The starting design is a nanobody that lays its three CDR loops across a mostly helical face of its target, a bacterial DUF2853 family protein.

Target sequence: MADWAADVKKYAPDADDTVIAGIVKHCGIALQSADSSLVSFSDPAELARVRESFLKKKLGLTEDDASLDAAISSVGAKLAGTSRRNRVTVYYLLADHFGKLSLFG

Starting nanobody: QVKLQESGGGLVQPGESLTLSCAVSVRLDRFSMLGWYRQAPGKQREMVASILIVGHRRYLDSVKGRFTVSRDNTKNTVKLQMNSLKPEDTAIYYCNADPQDYYIDEDYWGQGTQVTVSS

A model of the two together, with the target as the first chain:
């Protein structure tokens, strides 16, 4: 069993376990597969899905695409020390960046 | 194959209520978000109400306090209770189900149900 919370806390040591659990529930079945539990920052189509589906649709963000893409790039830079970027951690850091963690807690 | 079917639309007078229902052909827990959009003639489709799998509800500002979105996971239905209807609520209302963000599949949409609020 993957320890999603431990990875989140490497980058956000004060992360609330209830919020992390909400993000895990949000990701759902995607976490049962190695590929879908990761976010590929080299795949433009995947980053566009993160922007359009997670940021715009699920978080309700109305910022322009350039601002949203910059936030995705910033999270990618924080995770540059590893090739395996957990979807839970990426989503946590994005929700934190935009002040939307309470949606999941 | 996922199918969404709306019902409950119709013609009403201002101040009246309608309940829209959306029957979903699969379990609701396959979706990270469920909700309702609307489109009036000559306008862009807009989100009216949504409910995340974690339970958080969000509403278009102009309908807050008047509309309530809910889901019944045992009957695989999503409902929109619309109270205090106004002529500007006139639109085709669409049920929407959004899979987990990773999957390539597009959102699922119903065919729409017309809501008309006369003056």
């Amino acid at each position: 069993m993957a320890d999603w919370a431990a990875d989140v806390k490497k980058y956000a040591p004060d992360a609330d376990d209830t919020v992390i659990a909400g993000i895990v529930k949000h990701c759902g079945i995607a976490l049962q597969s190695a590929d879908s539990s990761l976010v590929s920052f080299s795949d433009p189509a995947e980053l566009a899905r993160v922007r359009e589906s997670f940021l715009k649709k699920k978080l309700g963000l109305t910022e322009d695409d350039a601002s949203l893409d910059a936030a995705i790039s910033s999270v990618g830079a924080k995770l540059a020390g590893t090739s395996r970027r957990n979807r839970v951690t990426v989503y946590y850091l994005l929700a934190d960046h935009f002040g939307k963690l309470s949606l999941f807690g | 194959q996922v199918k969404l079917q709306e019902s409950g639309g119709g013609l009403v007078q201002p101040g009246e209520s309608l309940t829209l229902s959306c029957a979903v052909s699969v379990r609701l827990d396959r979706f990270s978000m469920l909700g309702w959009y609307r489109q009036a003639p000559g306008k862009q489709r807009e989100m009216v109400a949504s409910i995340l799998i974690v339970g958080h509800r969000r509403y278009l500002d102009s309908v807050k306090g008047r509309f309530t979105v809910s889901r019944d996971n045992t009957k695989n239905t999503v409902k929109l209770q619309m109270n205090s209807l106004k002529p500007e609520d006139t639109a085709i209302y669409y049920c929407n189900a959004d899979p987990q963000d990773y999957y390539i599949d597009e959102d699922y949409w119903g065919q729409g149900t017309q809501v008309t609020v006369s003056s």

All structures and binding effects here are computed, not measured. Numbering is sequential along each chain, with no antibody scheme applied.

In CDR1, Ser32 hydrogen bonds to target Lys58, and Met33 lies against target Lys57 and Lys58. CDR2 spans the surface from those lysines to target Gly22, Lys25, Leu103 and Phe104. CDR3 brings Asp98, Asp101 and Asp107 to the lysines, while its Tyr102 and Tyr103 reach toward target Ser36, Arg87 and Ile29. This design is the first baseline.

## Variant 1

With Ser32Asn + Leu52Ile + Pro99Tyr installed, the nanobody is predicted to be a far inferior binder. All three original residues touch target Lys58: Ser32 by a hydrogen bond, Leu52 by packing and Pro99 only lightly. The variant has no reliable docking arrangement, so there are no new contacts to read. Crowding around the lysine is possible, but no single mutation can be blamed.

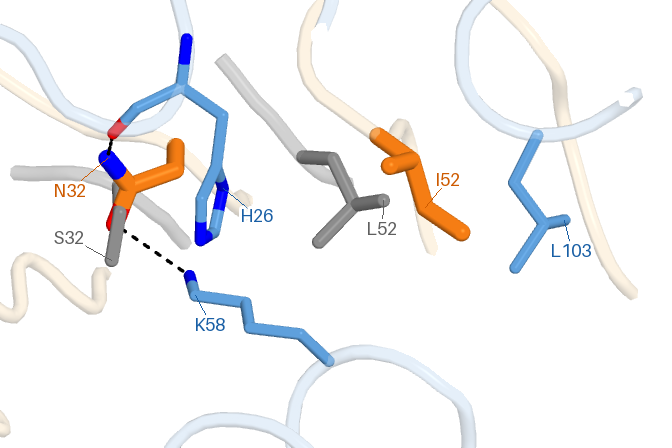
Ser32Asn and Leu52Ile with target His26, Lys58 and Leu103; in close-ups, old side chains are gray, new ones orange and target residues blue. Throughout, dashed lines are the polar contacts of just the one model drawn; the discussion ignores those that don't recur across predictions.

## Variant 2

Val54Thr + His56Phe + Arg58Met is flagged for a large predicted affinity loss. In the baseline's CDR2, Val54 rests on target Gly22, Lys25 and Phe104, His56 meets target Leu103, and Arg58 hydrogen bonds to the backbone of target Lys57 and Lys58. Methionine cannot donate those bonds, which may contribute, but the variant cannot be placed with confidence.

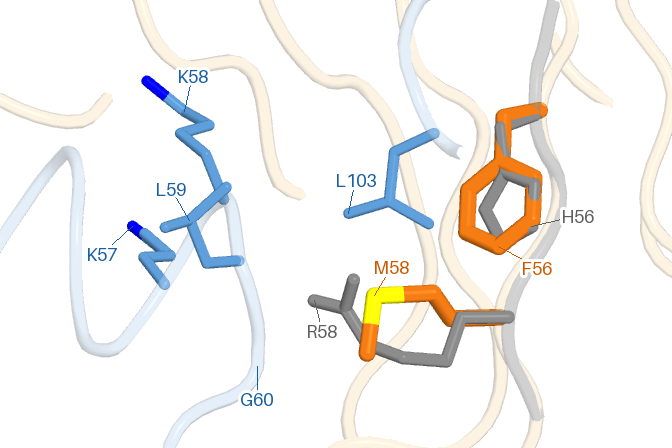
Arg58Met and His56Phe laid onto the baseline pose, with target Lys57, Lys58, Leu59, Gly60 and Leu103.

## Variant 3

Predicted affinity for Asp101Ser + Asp107Glu drops sharply. Asp101 in CDR3 forms a salt bridge with target Lys58, hydrogen bonds to target His26, Ser53 and Tyr91, and sits against target Phe54. Asp107 pairs with target Lys57. No dependable pose emerges. Glutamate keeps its charge while serine gives up both charge and reach, making position 101 the likelier cause.

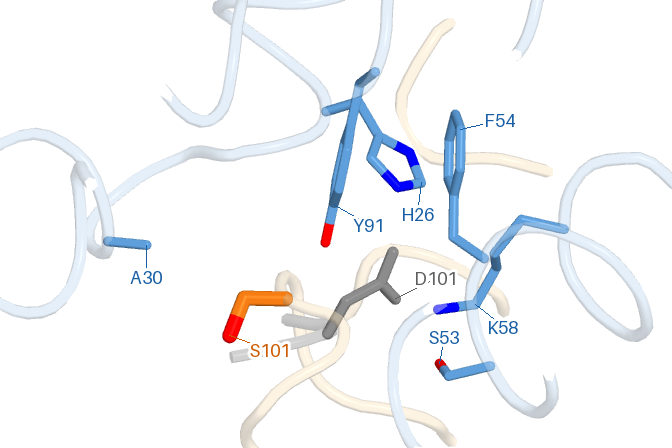
Asp101Ser laid onto the baseline pose, with target His26, Ala30, Ser53, Phe54, Lys58 and Tyr91.

## Variant 4

Met33Phe + Ile104Gly should give a superior binder, according to the prediction. Phe33 covers target Lys57 and Lys58 as methionine did, and a flat ring may suit their long aliphatic stems. Position 104 has no steady contact either way, though glycine could let CDR3 settle differently. Elsewhere, binder Asn96 gains a hydrogen bond to target Lys57, Ser32 meets target His26, and Gln100 meets target Cys27. The two mutations share the credit and enter the baseline.

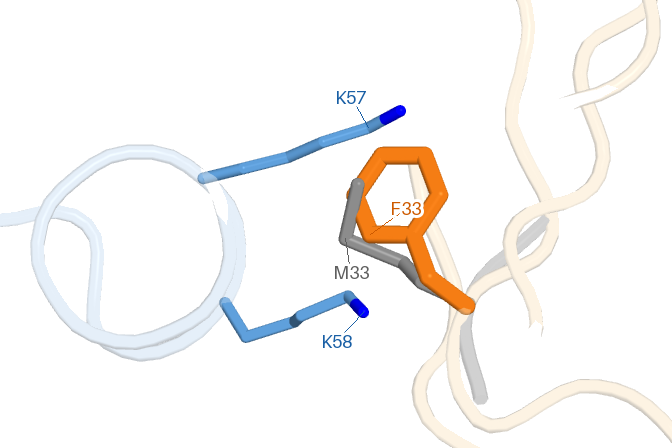
Met33Phe with target Lys57 and Lys58.

## Variant 5

Val54Trp draws a flag for a large loss in modelled affinity. Valine in CDR2 fits against target Gly22, Lys25 and Phe104, whereas the tryptophan variant finds no convincing pose. The loop probably runs too close to the target helix here to accommodate an indole ring.

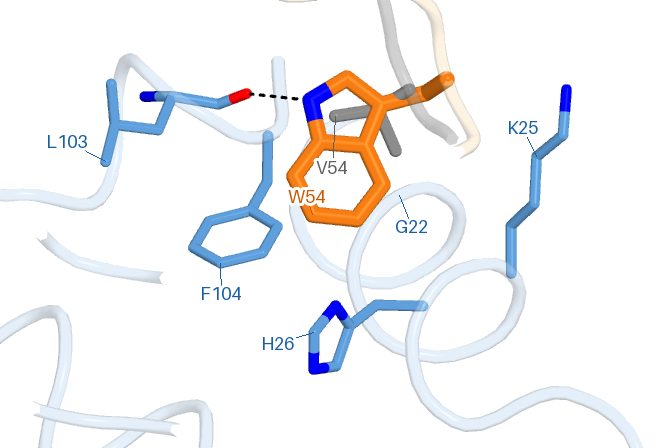
Val54Trp with target Gly22, Lys25, His26, Leu103 and Phe104.

## Variant 6

Predicted affinity for Gln100Ala + Tyr102Ile + Tyr103Pro goes up. Ala100 keeps only light contacts where glutamine leaned on target Cys27. Ile102 retains target Arg87, trades target Ser36 for Ala30, and hydrogen bonds through its backbone to target Arg49. Pro103 lies against target Glu46 and Arg49, whereas tyrosine was just grazing target Ser36.

Binder Asp98 also gains a salt bridge to that arginine. A slimmer, stiffer CDR3 seems to bring target Arg49 into the interface, and all three mutations are carried forward.

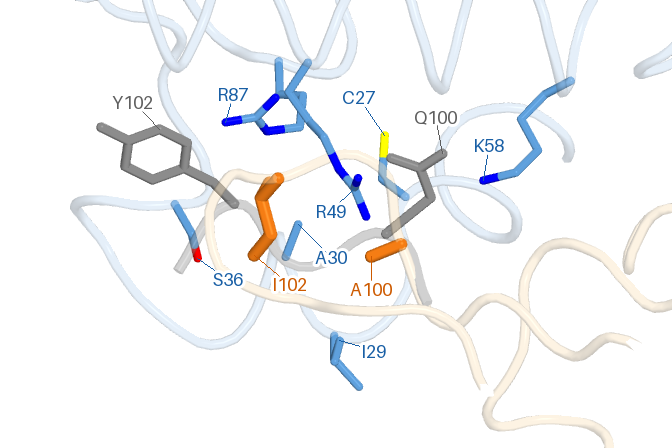
Tyr102Ile and Gln100Ala with target Cys27, Ile29, Ala30, Ser36, Arg49, Lys58 and Arg87.

## Variant 7

With Ile53Ser, the model expects an inferior binder. Isoleucine in CDR2 lies along target Lys25, while serine only brushes target Lys25 and His26. Binder Pro103 also loses its packing against target Arg49. A small polar group is probably a poor replacement for hydrophobic cover on the lysine's stem.

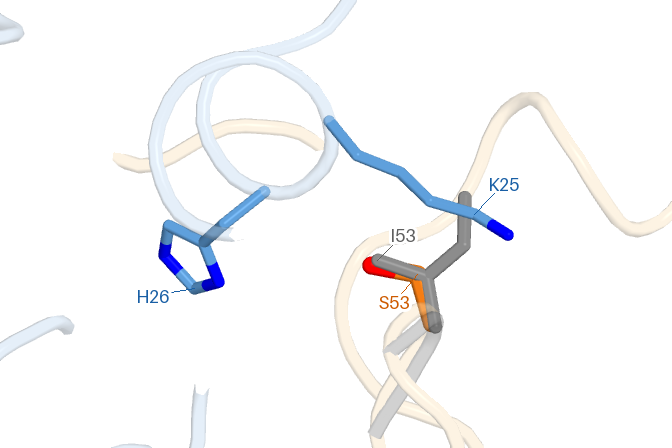
Ile53Ser with target Lys25 and His26.

## Variant 8

The flag on Leu52Asp is a large predicted affinity loss. Leu52 rests against target Lys58, so an acid might look attractive, yet the variant has no trustworthy pose. That lysine already pairs with binder Asp98 and Asp101. Another carboxylate likely adds desolvation cost and repulsion while removing useful nonpolar contact.

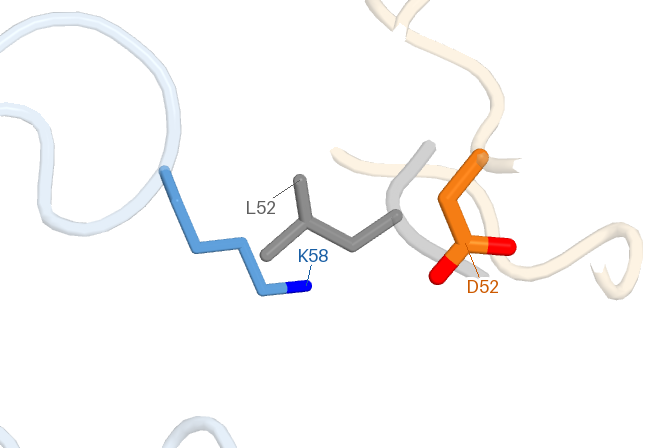
Leu52Asp with target Lys58.

## Variant 9

Computed affinity for Asp101Ile + Pro103Ile falls steeply. Isoleucine cannot reproduce Asp101's bonds to target His26, Ser53 and Lys58. Replacing Pro103, which sits against target Glu46 and Arg49, also removes a backbone constraint. With no settled pose to inspect, either change could be responsible.

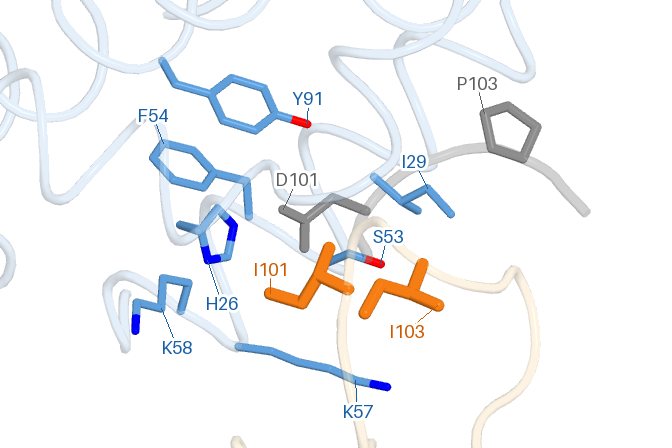
Asp101Ile and Pro103Ile with target His26, Ile29, Ser53, Phe54, Lys57, Lys58 and Tyr91.

## Variant 10

Ser32Asn by itself is predicted to make a superior binder. Serine touches target His26 and hydrogen bonds to target Lys58. Asparagine keeps both contacts and adds hydrogen bonds to the histidine's side chain and backbone, presumably because its amide reaches farther and can both donate and accept. Binder Ile102 also picks up target Ser36.

Asn32 joins the baseline. Its presence in variant 1 suggests that the loss there came from the other mutations or the different background.

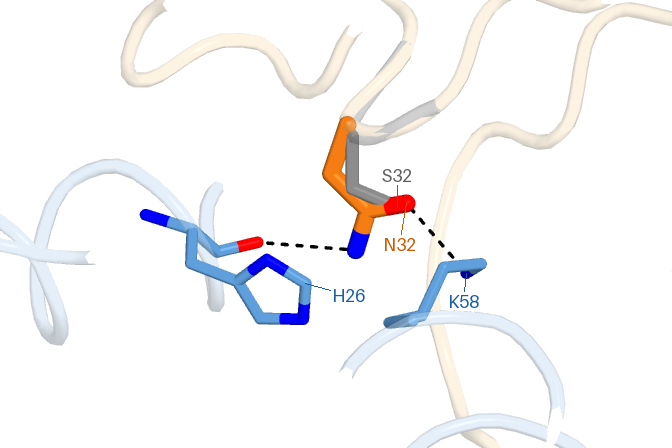
Ser32Asn with target His26 and Lys58.

## Variant 11

Asn32Ser + Arg58Ile is flagged for a large drop in expected affinity. Returning to serine gives up the hydrogen bonds to target His26. Binder Arg58 had been bonding to the backbone of target Lys57 and Lys58 and touching target Gly60, but isoleucine hardly reaches Lys58. Both CDR1 and CDR2 lose polar attachments, and both losses probably count.

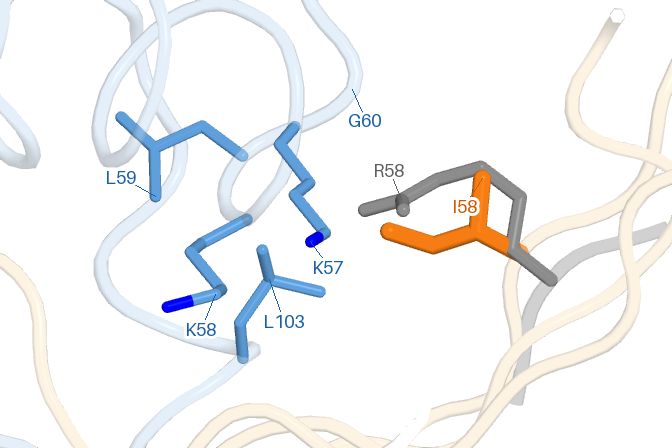
Arg58Ile with target Lys57, Lys58, Leu59, Gly60 and Leu103.

## Variant 12

Predicted affinity for Phe33Trp + Asp101Tyr goes down. Trp33 covers the same target lysines as phenylalanine. Tyr101 leaves the aspartate's partners for target Arg49 and Arg87, hydrogen bonding to the former. Binder Asp98 and Ala100 lose their bonds to that Arg49, and Ile102 shifts from target Ala30 to Ile29. The tyrosine's new contacts may offer partial compensation for the lost network.

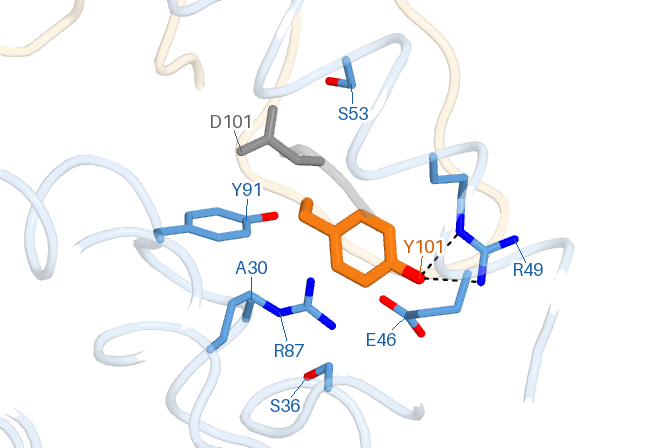
Asp101Tyr with target Ala30, Ser36, Glu46, Arg49, Ser53, Arg87 and Tyr91.

## Variant 13

With Arg58Met alone, the binder is expected to be far inferior. The hydrogen bonds to the backbone of target Lys57 and Lys58 disappear, and the nanobody adopts a different pose, with Met58 against target Ala21 and Val24. Arginine likely helps fix the orientation by engaging carbonyls at the end of the target helix. That fits variants 2 and 11 as well.

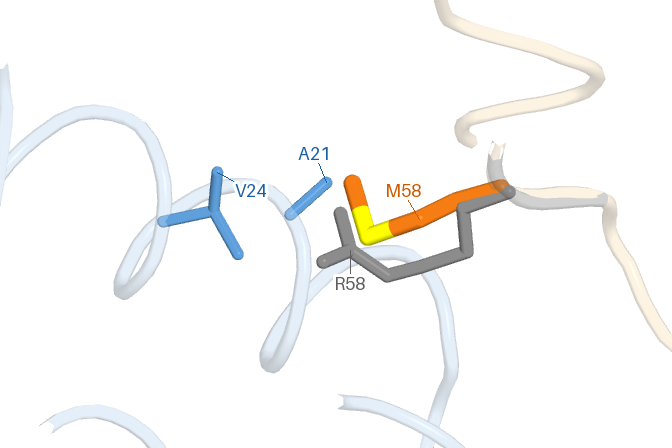
Arg58Met with target Ala21 and Val24, the old binder laid onto the new pose.

## Variant 14

Val54Gly is flagged as a likely no-op for predicted affinity. Glycine gives up valine's contacts with target Gly22, Lys25 and Phe104, while binder Leu52 gains one with target Leu103. Either valine contributes little or the new contact makes up for it. Taken with variant 5, this suggests that excess bulk matters more here than empty space. The baseline keeps Val54.

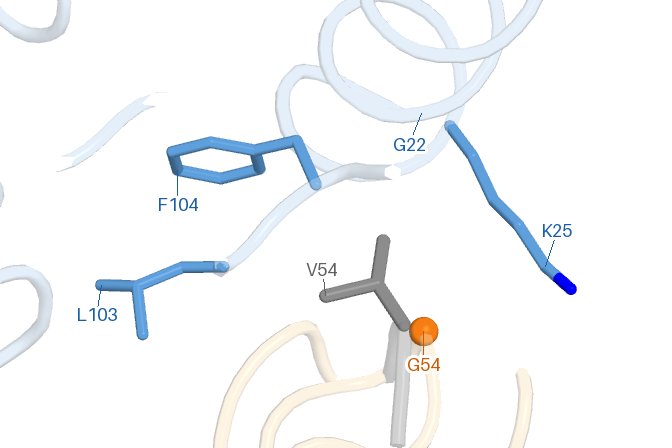
Val54Gly with target Gly22, Lys25, Leu103 and Phe104.

## Variant 15

Modelled affinity for Asn32Thr + Ala100Leu + Ile102Tyr goes down a long way. Thr32 still bonds to target Lys58 but no longer to target His26. Leu100 adds contact with target Ile29, and Tyr102 keeps target Ala30 and Ser36 but loses Arg87. Both retain their backbone bonds to target Arg49. Extra bulk may strain CDR3, although these contacts do not fully explain so large a drop.

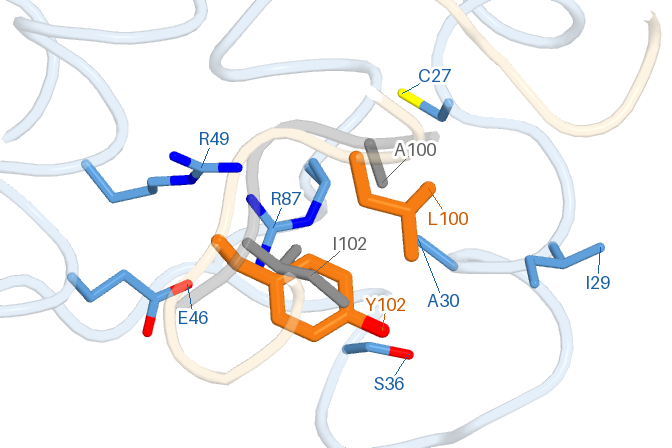
Ile102Tyr and Ala100Leu with target Cys27, Ile29, Ala30, Ser36, Glu46, Arg49 and Arg87.

## Variant 16

Ile53Phe + Val54Pro is predicted to yield a much inferior binder. Phe53 stays on target Lys25 and adds a backbone hydrogen bond to target His26, while Pro54 only skims target Gly22 and Lys25. Binder Asn32 and Leu52 gain some packing, but Asp101 loses its bond to target His26, Ala100 its bond to target Arg49, and Arg58 its contact with target Gly60. Since losing valine's contacts was tolerated in variant 14, a reshaped CDR2 is the more plausible explanation.

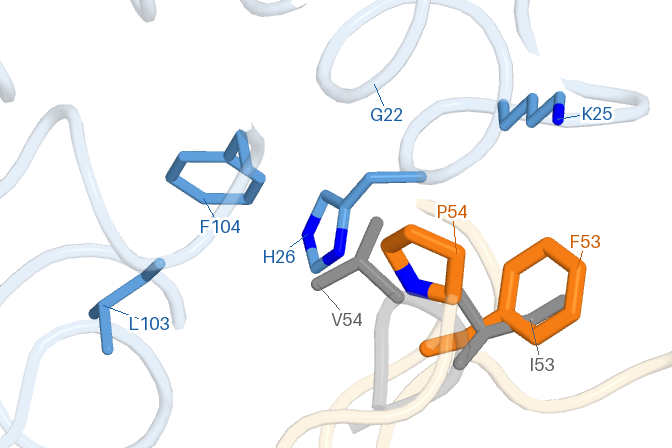
Val54Pro and Ile53Phe with target Gly22, Lys25, His26, Leu103 and Phe104.

## Variant 17

Asp101Phe + Pro103Val gets a flag for a large computed affinity loss. Phe101 replaces the aspartate's network with a glancing contact on target His26. Val103 leaves target Glu46 and Arg49 and only grazes Arg87. Binder Asp98, Ala100 and Ile102 all lose their bonds to target Arg49, so CDR3 appears to come loose as a unit.

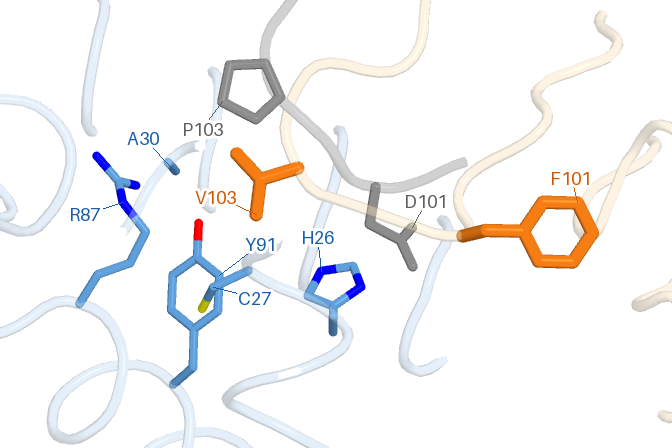
Asp101Phe and Pro103Val with target His26, Cys27, Ala30, Arg87 and Tyr91, the old binder laid onto the new pose.

## Variant 18

Predicted affinity for Asn32Ser + Phe33Met + Ile102Tyr goes down. All three restore starting residues. Ser32 loses the hydrogen bonds to target His26, Met33 still covers target Lys57 and Lys58, and Tyr102 loses target Arg87. Binder Arg58 also drops its bond to target Lys57, and Asp98 its salt bridge to target Arg49. The decline is milder than in variant 15, which also has Tyr102, pointing tentatively to Leu100 or Thr32 there.

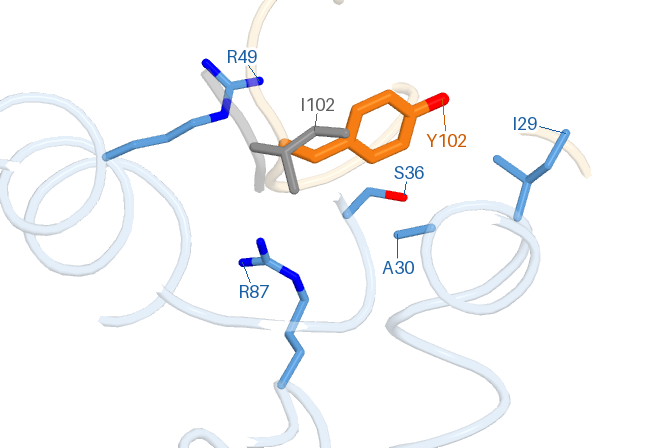
Ile102Tyr with target Ile29, Ala30, Ser36, Arg49 and Arg87.

## Variant 19

With Ile53Ala + Asp98Glu installed, the prediction is a far inferior binder. Ala53 keeps little contact with target Lys25, echoing the serine in variant 7. Glu98 preserves the salt bridges to target Arg49, Lys57 and Lys58 and adds a hydrogen bond to target Ser53, but loses aspartate's close packing against the lysines. Binder Arg58 loses target Gly60, and Ile102 loses target Ser36. The longer acid may loosen the fit, though its effect is not isolated.

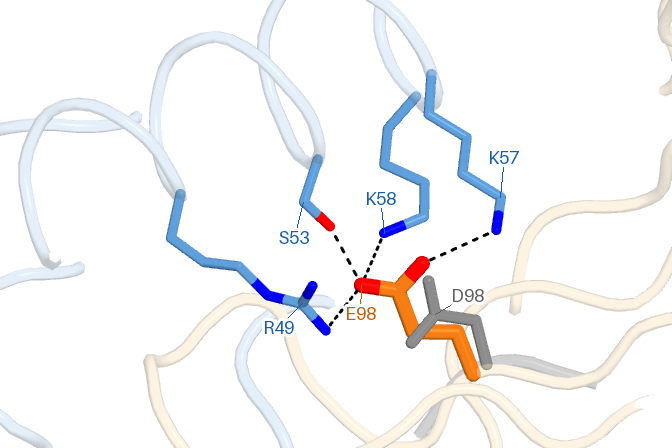
Asp98Glu with target Arg49, Ser53, Lys57 and Lys58.

## What this target wants

The best design is variant 10, which carries Ser32Asn + Met33Phe + Gln100Ala + Tyr102Ile + Tyr103Pro + Ile104Gly. It has a confidently modelled interface and is predicted to bind far better than the start.

Final nanobody: QVKLQESGGGLVQPGESLTLSCAVSVRLDRFNFLGWYRQAPGKQREMVASILIVGHRRYLDSVKGRFTVSRDNTKNTVKLQMNSLKPEDTAIYYCNADPADIPGDEDYWGQGTQVTVSS

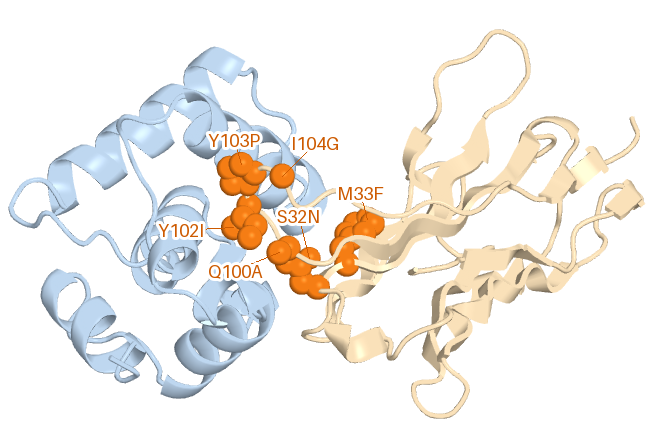
The final complex, with the target pale blue, the binder pale orange and side chains that differ from the start as orange spheres.

The predictions favor a binder organized around target Lys57 and Lys58. Acids at binder positions 98, 101 and 107 meet their charges, Phe33 and Leu52 supply nonpolar cover, and Arg58 bonds to their backbone. Asp101 also links target His26 and Ser53, and every variant replacing it fares worse, although always alongside another mutation.

Around that core, they favor asparagine at binder position 32 for hydrogen bonding to target His26, and isoleucine at 53 to cover target Lys25. In CDR3, the compact run of Ala100, Asp101, Ile102, Pro103 and Gly104 appears to position the loop against target Arg49. Binder position 54 does best with something small, either valine or glycine.

The clearest things to avoid, on these predictions, are tryptophan at binder position 54, an acid at 52, a small polar residue at 53 and a nonpolar replacement for Arg58. Evidence from combined mutations also argues against proline at 54, a longer acid at 98 and bulkier side chains at the tip of CDR3.